A binder for this site on MraZ, a transcriptional regulator from the Microgenomates group, has to deal with two kinds of chemistry at once. Leucines and aromatic rings form a greasy patch, while arginines, a lysine, aspartates and glutamines lie around it and need either water or a polar partner.

The target sequence is: MSRTGSPTAFIGRYYHALEQKGRLSIPALFRPAFGPTAVITRGLDGCLFLLPLKVWDQLVQTTSRLPLTQKRARAWVRLLANHASLVSFDRLGRIQLPDYLRETARLRKQVTIVGSLDRLEIWDATRYRDYLRETEAQAETIAESLTEVHES

The starting design is a 65-residue minibinder: SIAEALREGPPLSFSQLVFLFRFLVLEAEDEEDEEENEELTRAFAEIAKDHPPEHQEAFRRLAAQ

This is the structural model for those sequences.
Amino acid sequence: MSRTGSPTAFIGRYYHALEQKGRLSIPALFRPAFGPTAVITRGLDGCLFLLPLKVWDQLVQTTSRLPLTQKRARAWVRLLANHASLVSFDRLGRIQLPDYLRETARLRKQVTIVGSLDRLEIWDATRYRDYLRETEAQAETIAESLTEVHES
Amino acid sequence: SIAEALREGPPLSFSQLVFLFRFLVLEAEDEEDEEENEELTRAFAEIAKDHPPEHQEAFRRLAAQ
């Protein structure tokens, strides 16, 4: 029985290299929160989201209530059903990123894995650095965003 | 409607709220239904009221784009 029955907060930044065939090592400390499989999908701001199955199930549950007679609801369902993939962790704790998702996030060799409380985000390292630089430039107006620290 | 489904659905974390709002409202390609955009924005704002004040403010800034 795993000790990770409750979601563990995902925090920190981890610098990894994309390996052959799009394999990416996931920090070992996060693997119990995922179990043997996870969902990889298109994220926000040009990154990918790596979701525990429990988080994915919550999104699916919300999605199942949407009225499919509406164009927006169908577009959302297509995003989830057609652009997300189940990925399994191999013995070395690596996942294989689908080609189309690597292309969507424009991943190159250097990757940054970022904890984002309920998920991991996978970024091209240069684009993440640029994103942080832009966010820091705006920090004077949102410096009071003091809640991103380790308190929950 | 989408708004009704969101209000009656399971609680959303803030990150899920932002993901859905950005996709369903902000990144909708056309504005053929401006009334629905406004209805959805109001629905998301109501859901956001269950979140801490700093998240409510972050949502307001996002919705004002």

Every structure and binding outcome here is a computer prediction, with nothing measured. The binder's second helix lies across target Leu44, Phe49, Leu59, Trp76 and Leu79. Its first helix meets the target around Arg65 and Pro67, and an acidic loop after the second helix passes target Lys71 and Arg72. Each round makes one substitution in the parent, the best design so far.

Round 1 tries A28P in the acidic loop, where binder Ala28 only grazes target Arg72. Predicted binding is essentially unchanged, and the parent stays. The proline makes no lasting contact with the target, so there seems to be little to win or lose by it.

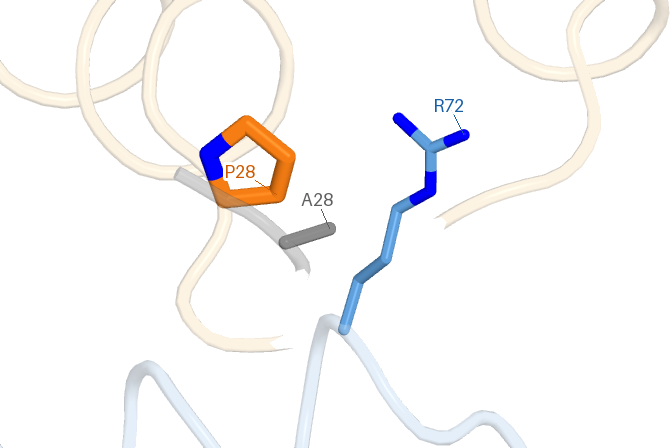
A28P beside target Arg72, with the old side chain in gray, the new one in orange and the target in blue. Dashes in these pictures mark polar contacts in a single prediction; the text follows the consensus of the predictions, so the two can differ.

Round 2, E8D, shortens a first-helix glutamate that has a salt bridge and a backbone hydrogen bond to target Arg65. The predicted effect is neutral, so Glu8 remains. Asp8 hardly reaches the arginine, while binder Glu32 picks up a salt bridge to target Arg72. Either the original pairing is worth little or the new one compensates.

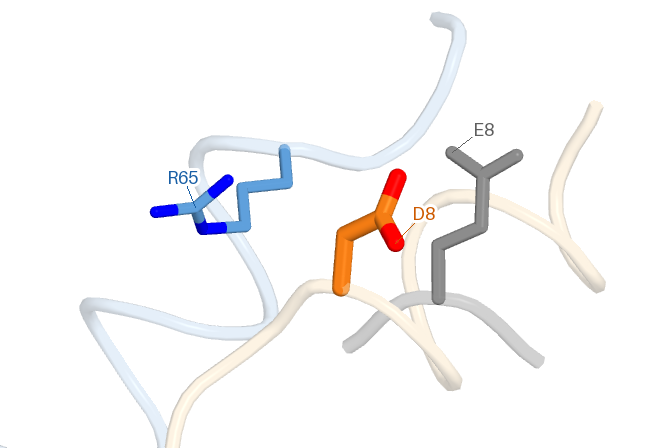
E8D, shown with target Arg65.

In round 3, E36P replaces a loop glutamate that rests against target Arg72, just ahead of the binder's third helix. The variant is a far better predicted binder and becomes the parent. Pro36 has no steady partner of its own, but binder Ala28 now leans on Arg72, Glu29 makes a backbone hydrogen bond to it, and Ile2 trades target Ala73 for it. Proline restricts the backbone, so the likely gain is a loop shaped to fit around that arginine.

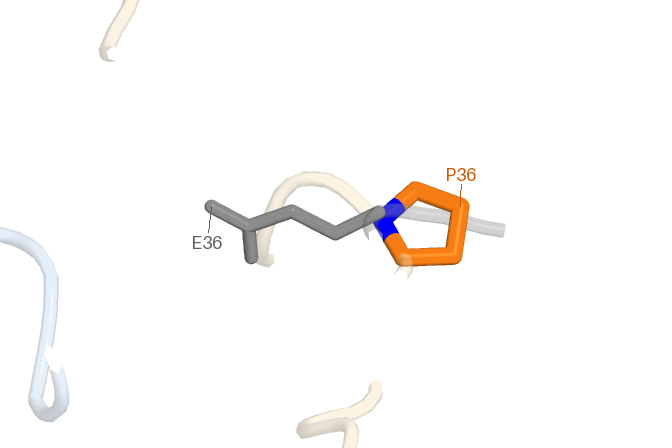
E36P, with the old binder laid onto the new pose.

Round 4 tests V25I in the second helix, where binder Val25 just brushes target Arg72. The substitution is expected to hurt and is dropped. Ile25 touches the arginine no more than valine does, and binder Ala28, Glu29 and Glu35 all lose contacts with it. The extra carbon may push the neighboring loop out of place.

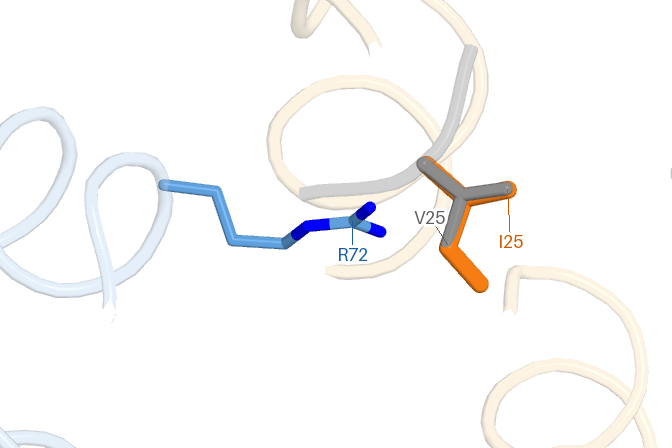
V25I next to target Arg72.

Round 5 makes E35Y, at a loop glutamate with a hydrogen bond to target Gln70 and a backbone hydrogen bond to target Arg72. The predicted effect is strongly negative, and the parent stands. Tyr35 finds no stable contact, binder Glu29 and Asp30 lose their bonds to Arg72, and binder Glu31 no longer rests on target Lys71. The loop's contacts appear to depend on one another.

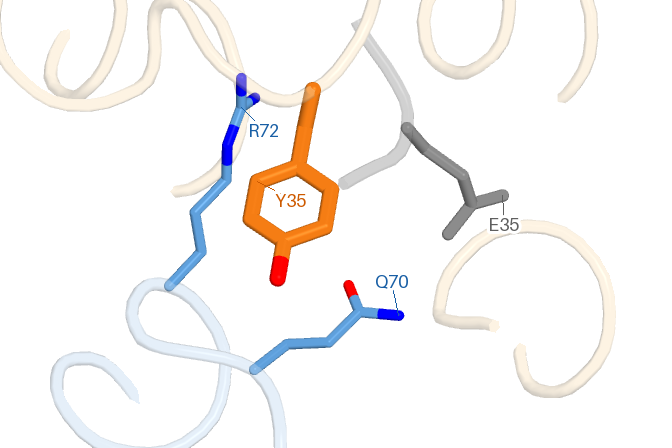
E35Y with target Gln70 and Arg72, the old binder superimposed on the new pose.

Round 6 moves to the greasy patch with F19W. Binder Phe19 sits among target Leu44, Phe49, Leu59, Trp76 and Leu79. The change is predicted to boost binding and is carried forward with E36P. Trp19 gives up Leu79 but reaches target Thr41, Leu51 and Leu80, and binder Ser15 gains a hydrogen bond to the backbone of target Ser116. The larger indole probably fills space that the phenyl ring leaves open.

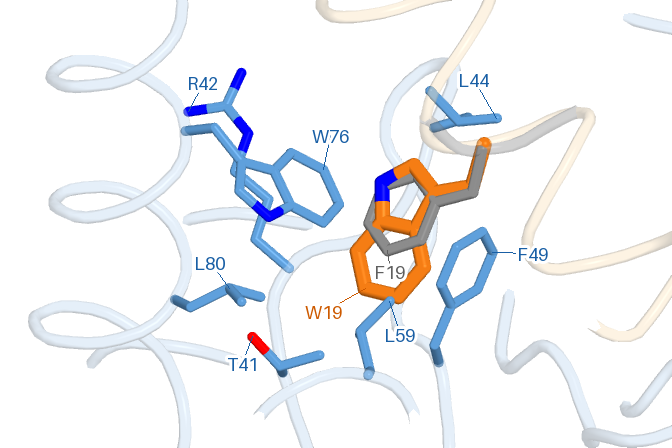
F19W among target Thr41, Leu44, Phe49, Leu59, Trp76 and Leu80.

In round 7, R22V replaces a second-helix arginine that lies against target Leu44 and forms a salt bridge with target Asp45. The variant underperforms in silico and is set aside. Val22 keeps the leucine contact but cannot pair with the aspartate, and binder Trp19 slips off target Leu80. Arginine seems to suit this edge of the patch because it offers both a nonpolar stem and a charged tip.

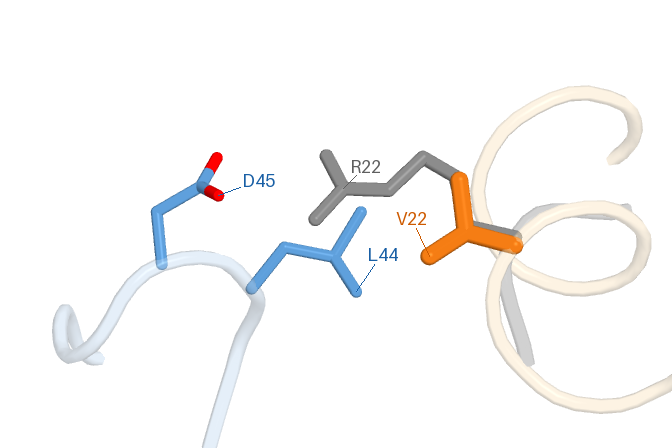
R22V with target Leu44 and Asp45.

Round 8, I2V, trims a carbon from binder Ile2, which contacts target Pro67, Gln70 and Arg72 from the first helix. The result is a poorer predicted binder, so isoleucine stays. Val2 reaches only Pro67, and binder Glu29 loses its backbone hydrogen bond to Arg72. Valine is apparently too short to span this surface.

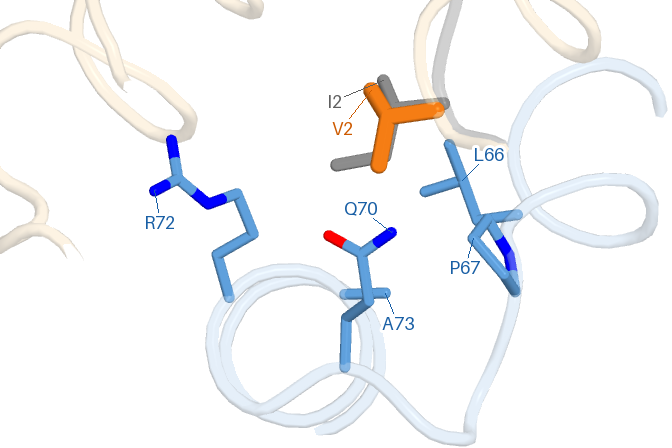
I2V beside target Leu66, Pro67, Gln70, Arg72 and Ala73.

Round 9 introduces L12E in the loop before the second helix, where binder Leu12 rests on target Thr62. This is predicted to diminish binding sharply and is not kept. Glu12 merely skims target Gln58, and the binder shifts on the target. New contacts appear, including binder Leu24 against target Trp76, but binder Ile2 loses target Pro67, Gln70 and Arg72. A carboxylate is costly to shield from water, which may be why it cannot take the leucine's seat.

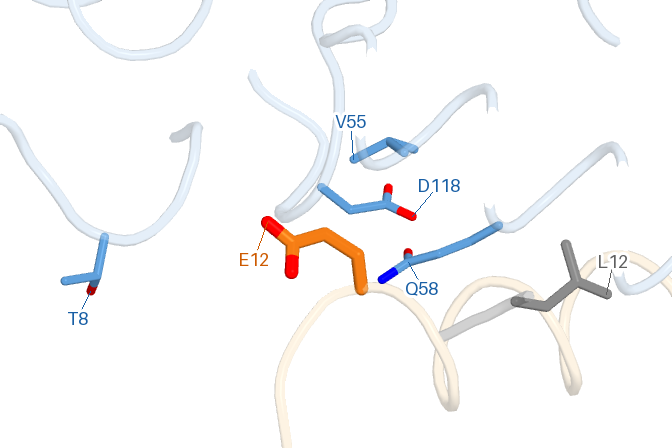
L12E with target Thr8, Val55, Gln58 and Asp118, the old binder overlaid on the new pose.

Round 10 tries D30L, at a loop aspartate that forms a salt bridge with target Arg72. The predicted effect is negative, and Asp30 is retained. Leu30 still lies against the arginine, but binder Glu29 loses its hydrogen bond there, binder Glu31 its salt bridge to target Lys71, and binder Trp19 its contact with target Leu51. Nonpolar contact looks like a poor replacement for charge pairing on this basic stretch.

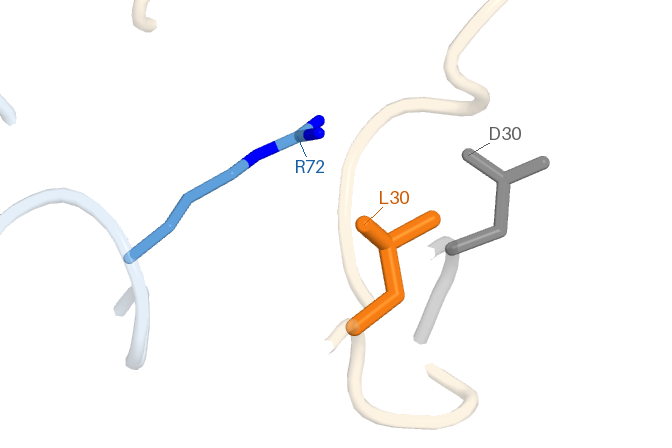
D30L alongside target Arg72.

Round 11 returns to binder Val25 and its glancing contact with target Arg72, this time with V25Q. The variant underperforms badly in silico and is discarded. Gln25 has no consistent target partner, and the contacts around it rearrange. Binder Glu27 moves against target Arg72 and Ala75, while binder Ile2, Pro10 and Ser15 each lose a contact. Taken with V25I, this suggests that valine helps set the binder's local shape, though its own target contacts do not explain the preference.

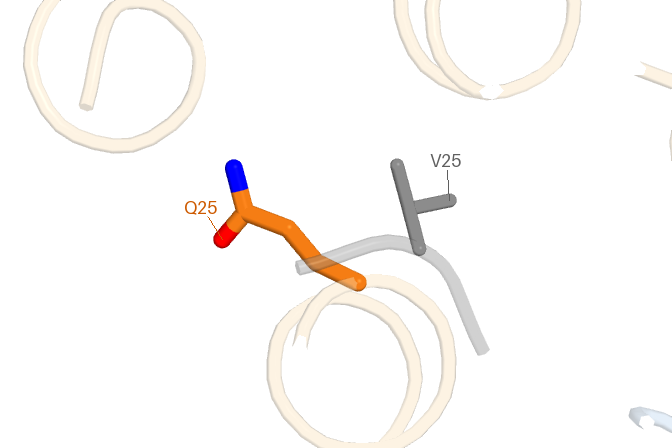
V25Q, with the old binder superimposed on the new pose.

In round 12, E8L puts a nonpolar side chain in place of the binder glutamate that pairs with target Arg65. The variant runs level with the parent in silico and is not adopted. Leu8 makes only passing contact with the arginine, which strengthens the suspicion that this salt bridge contributes little.

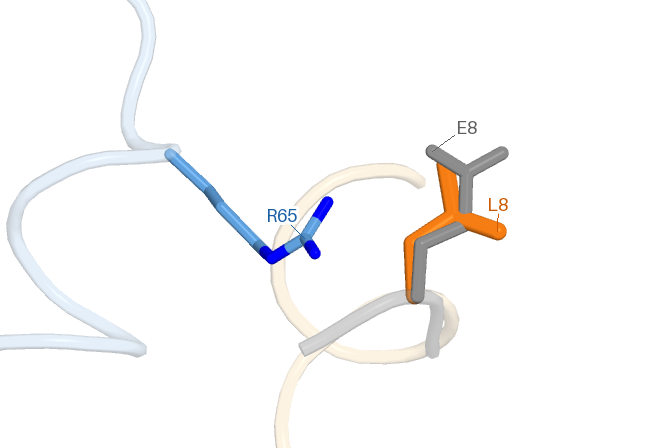
E8L near target Arg65.

Round 13, E8W, swaps that same partner of target Arg65 for a large aromatic ring. Predicted binding again holds steady, and the parent keeps Glu8. Trp8 scarcely meets the arginine, and binder Trp19 loses touch with target Leu80. With aspartate, leucine and tryptophan all tolerated, this position probably faces mostly solvent.

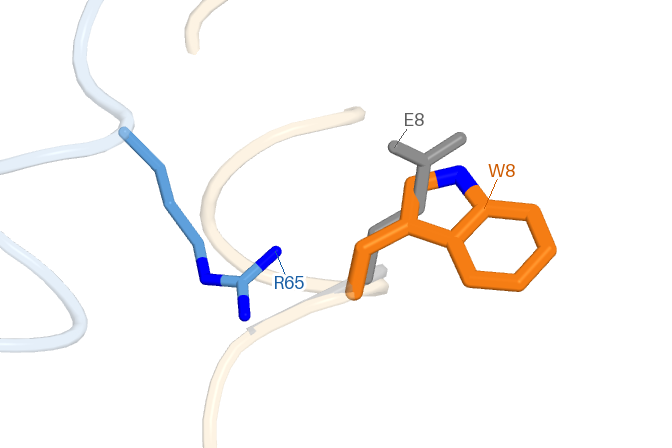
E8W, shown with target Arg65.

Round 14 makes L24D in the second helix, where binder Leu24 both leans on target Arg72 and makes a backbone hydrogen bond to it. The substitution is expected to hurt severely and is rejected. The variant cannot be placed on the target with confidence, so there are no new contacts to read. An acid near an arginine might look attractive, but aspartate removes nonpolar surface and is a poor helix former, and either could be responsible.

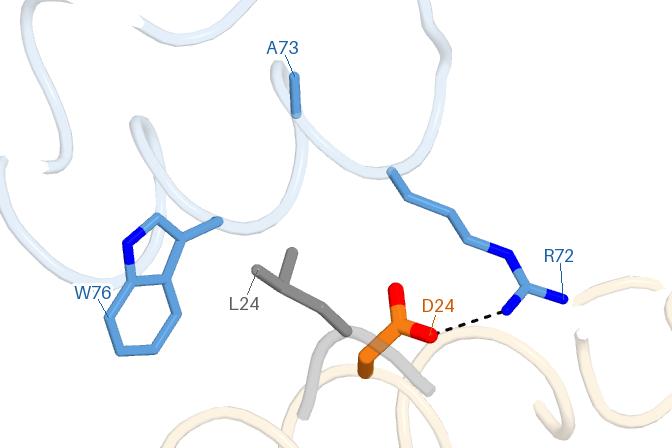
L24D with target Arg72, Ala73 and Trp76.

Round 15 tests A5V, enlarging a first-helix alanine that sits against target Arg65 and Leu66. The predicted effect is negligible, so alanine stays. Val5 keeps both contacts and adds a backbone hydrogen bond to Arg65, while binder Trp19 loses target Leu80. There seems to be room for a slightly larger side chain, with no net reward.

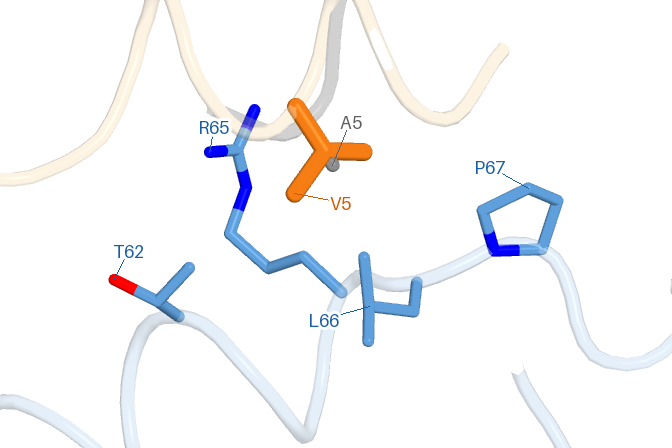
A5V beside target Thr62, Arg65, Leu66 and Pro67.

In round 16, Q16N shortens a second-helix glutamine that hydrogen-bonds to the backbone of target Val55 and touches target Leu59. The variant outperforms the parent in silico and takes its place. Asn16 keeps both interactions and adds hydrogen bonds to target Gln58 and Arg119, and binder Leu12 and Ser13 now engage Gln58 too. In exchange, binder Ser15 gives up bonds to target Ser116 and Arg119, and binder Trp19 leaves target Thr41. The shorter amide probably sits at a better distance from the polar groups along this rim.

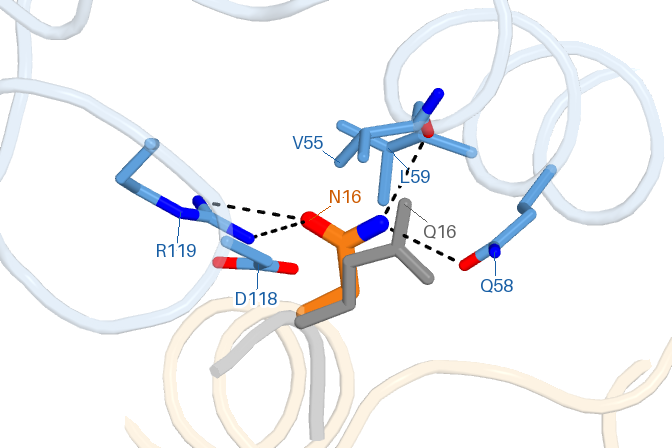
Q16N among target Val55, Gln58, Leu59, Asp118 and Arg119.

Round 17 tries L20M, where binder Leu20 lies on target Leu59 and Trp76. The two designs are comparable predicted binders, and leucine is kept. Met20 holds the same partners and extends to target Thr62, while binder Trp19 regains target Leu79. The added contact may be offset by the cost of ordering a more flexible side chain.

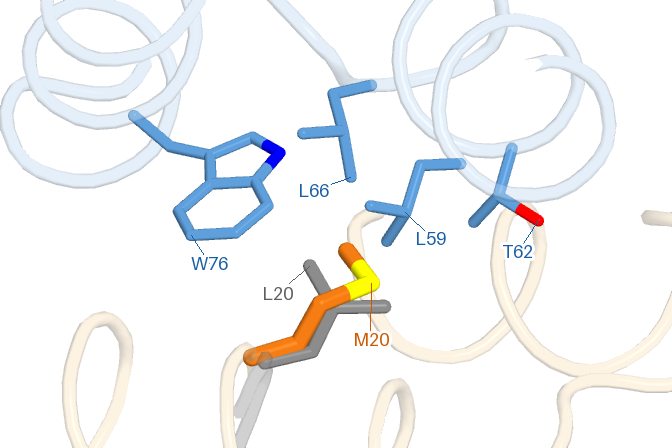
L20M with target Leu59, Thr62, Leu66 and Trp76.

Round 18 is I2H, at the binder isoleucine that by now touches target Leu66, Pro67, Gln70 and Arg72. The variant is a far poorer predicted binder, and the parent is unchanged. No reliable bound arrangement emerges, so contacts cannot explain the result. Since valine also falls short, the site likely prefers an aliphatic group with isoleucine's reach, which a flat, polar imidazole does not supply.

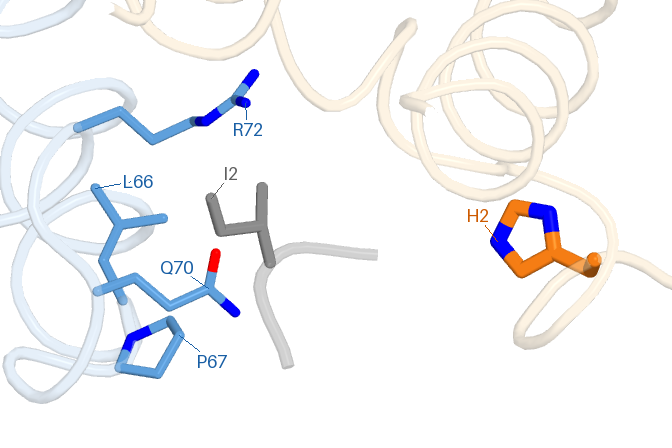
I2H laid onto the earlier design's pose, with target Leu66, Pro67, Gln70 and Arg72.

Round 19 makes E34L, at a loop glutamate that rests on target Gln70 and hydrogen-bonds to the backbone of target Lys71. This is predicted to diminish binding and is left out. Leu34 keeps only the Gln70 contact. Binder Asp33 gains a salt bridge to target Arg72, but binder Glu29 and Asp30 lose their bonds to it, so the leucine seems to draw the loop into a less favorable arrangement.

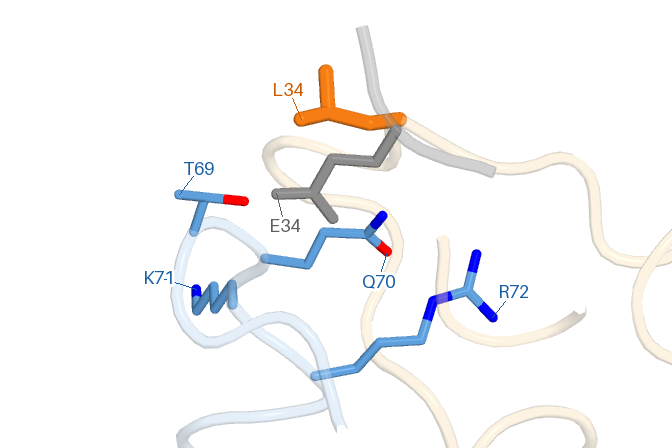
E34L beside target Thr69, Gln70, Lys71 and Arg72.

The best design overall is E36P+F19W+Q16N, a far better predicted binder than the starting design, with a confidently modelled interface.

Its sequence is: SIAEALREGPPLSFSNLVWLFRFLVLEAEDEEDEEPNEELTRAFAEIAKDHPPEHQEAFRRLAAQ

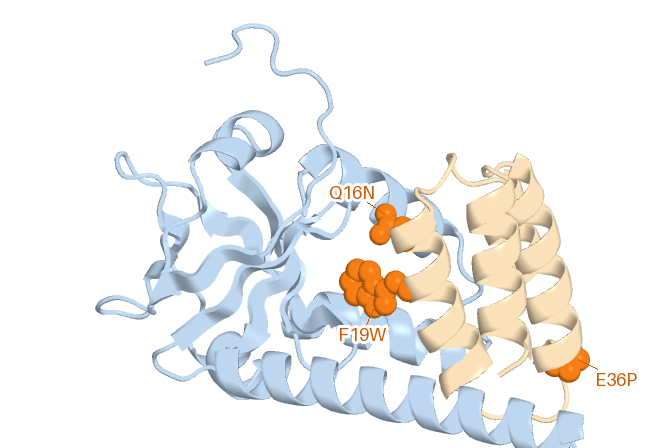
The whole final complex, with the target in pale blue, the binder in pale orange and the side chains changed by E36P+F19W+Q16N as orange spheres.

For this target, the predictions favor a helix that covers the greasy patch with a large aromatic at binder position 19, where tryptophan is preferred to phenylalanine. Binder Phe23, which is never varied, and leucine or methionine at position 20 also lie on target Trp76. At the polar edges, the predictions favor a short amide at binder position 16, facing target Val55, Gln58 and Arg119, and arginine at position 22, facing target Asp45. Binder Ile2, Leu12 and Leu24 are best kept aliphatic and at their present size, since a polar or charged replacement at any of them carries a large predicted cost.

Around target Gln70, Lys71 and Arg72, the predictions favor an acidic binder loop with proline at position 36. Keep binder Asp30, Glu34 and Glu35 rather than trading them for nonpolar or aromatic residues, and leave binder Val25 alone despite its slight contact. Binder positions 5, 8 and 28 tolerate the substitutions tried. Contacts alone are therefore an incomplete guide here: the salt bridge to target Arg65 appears dispensable, whereas a proline with no steady target contact brings the largest predicted gain.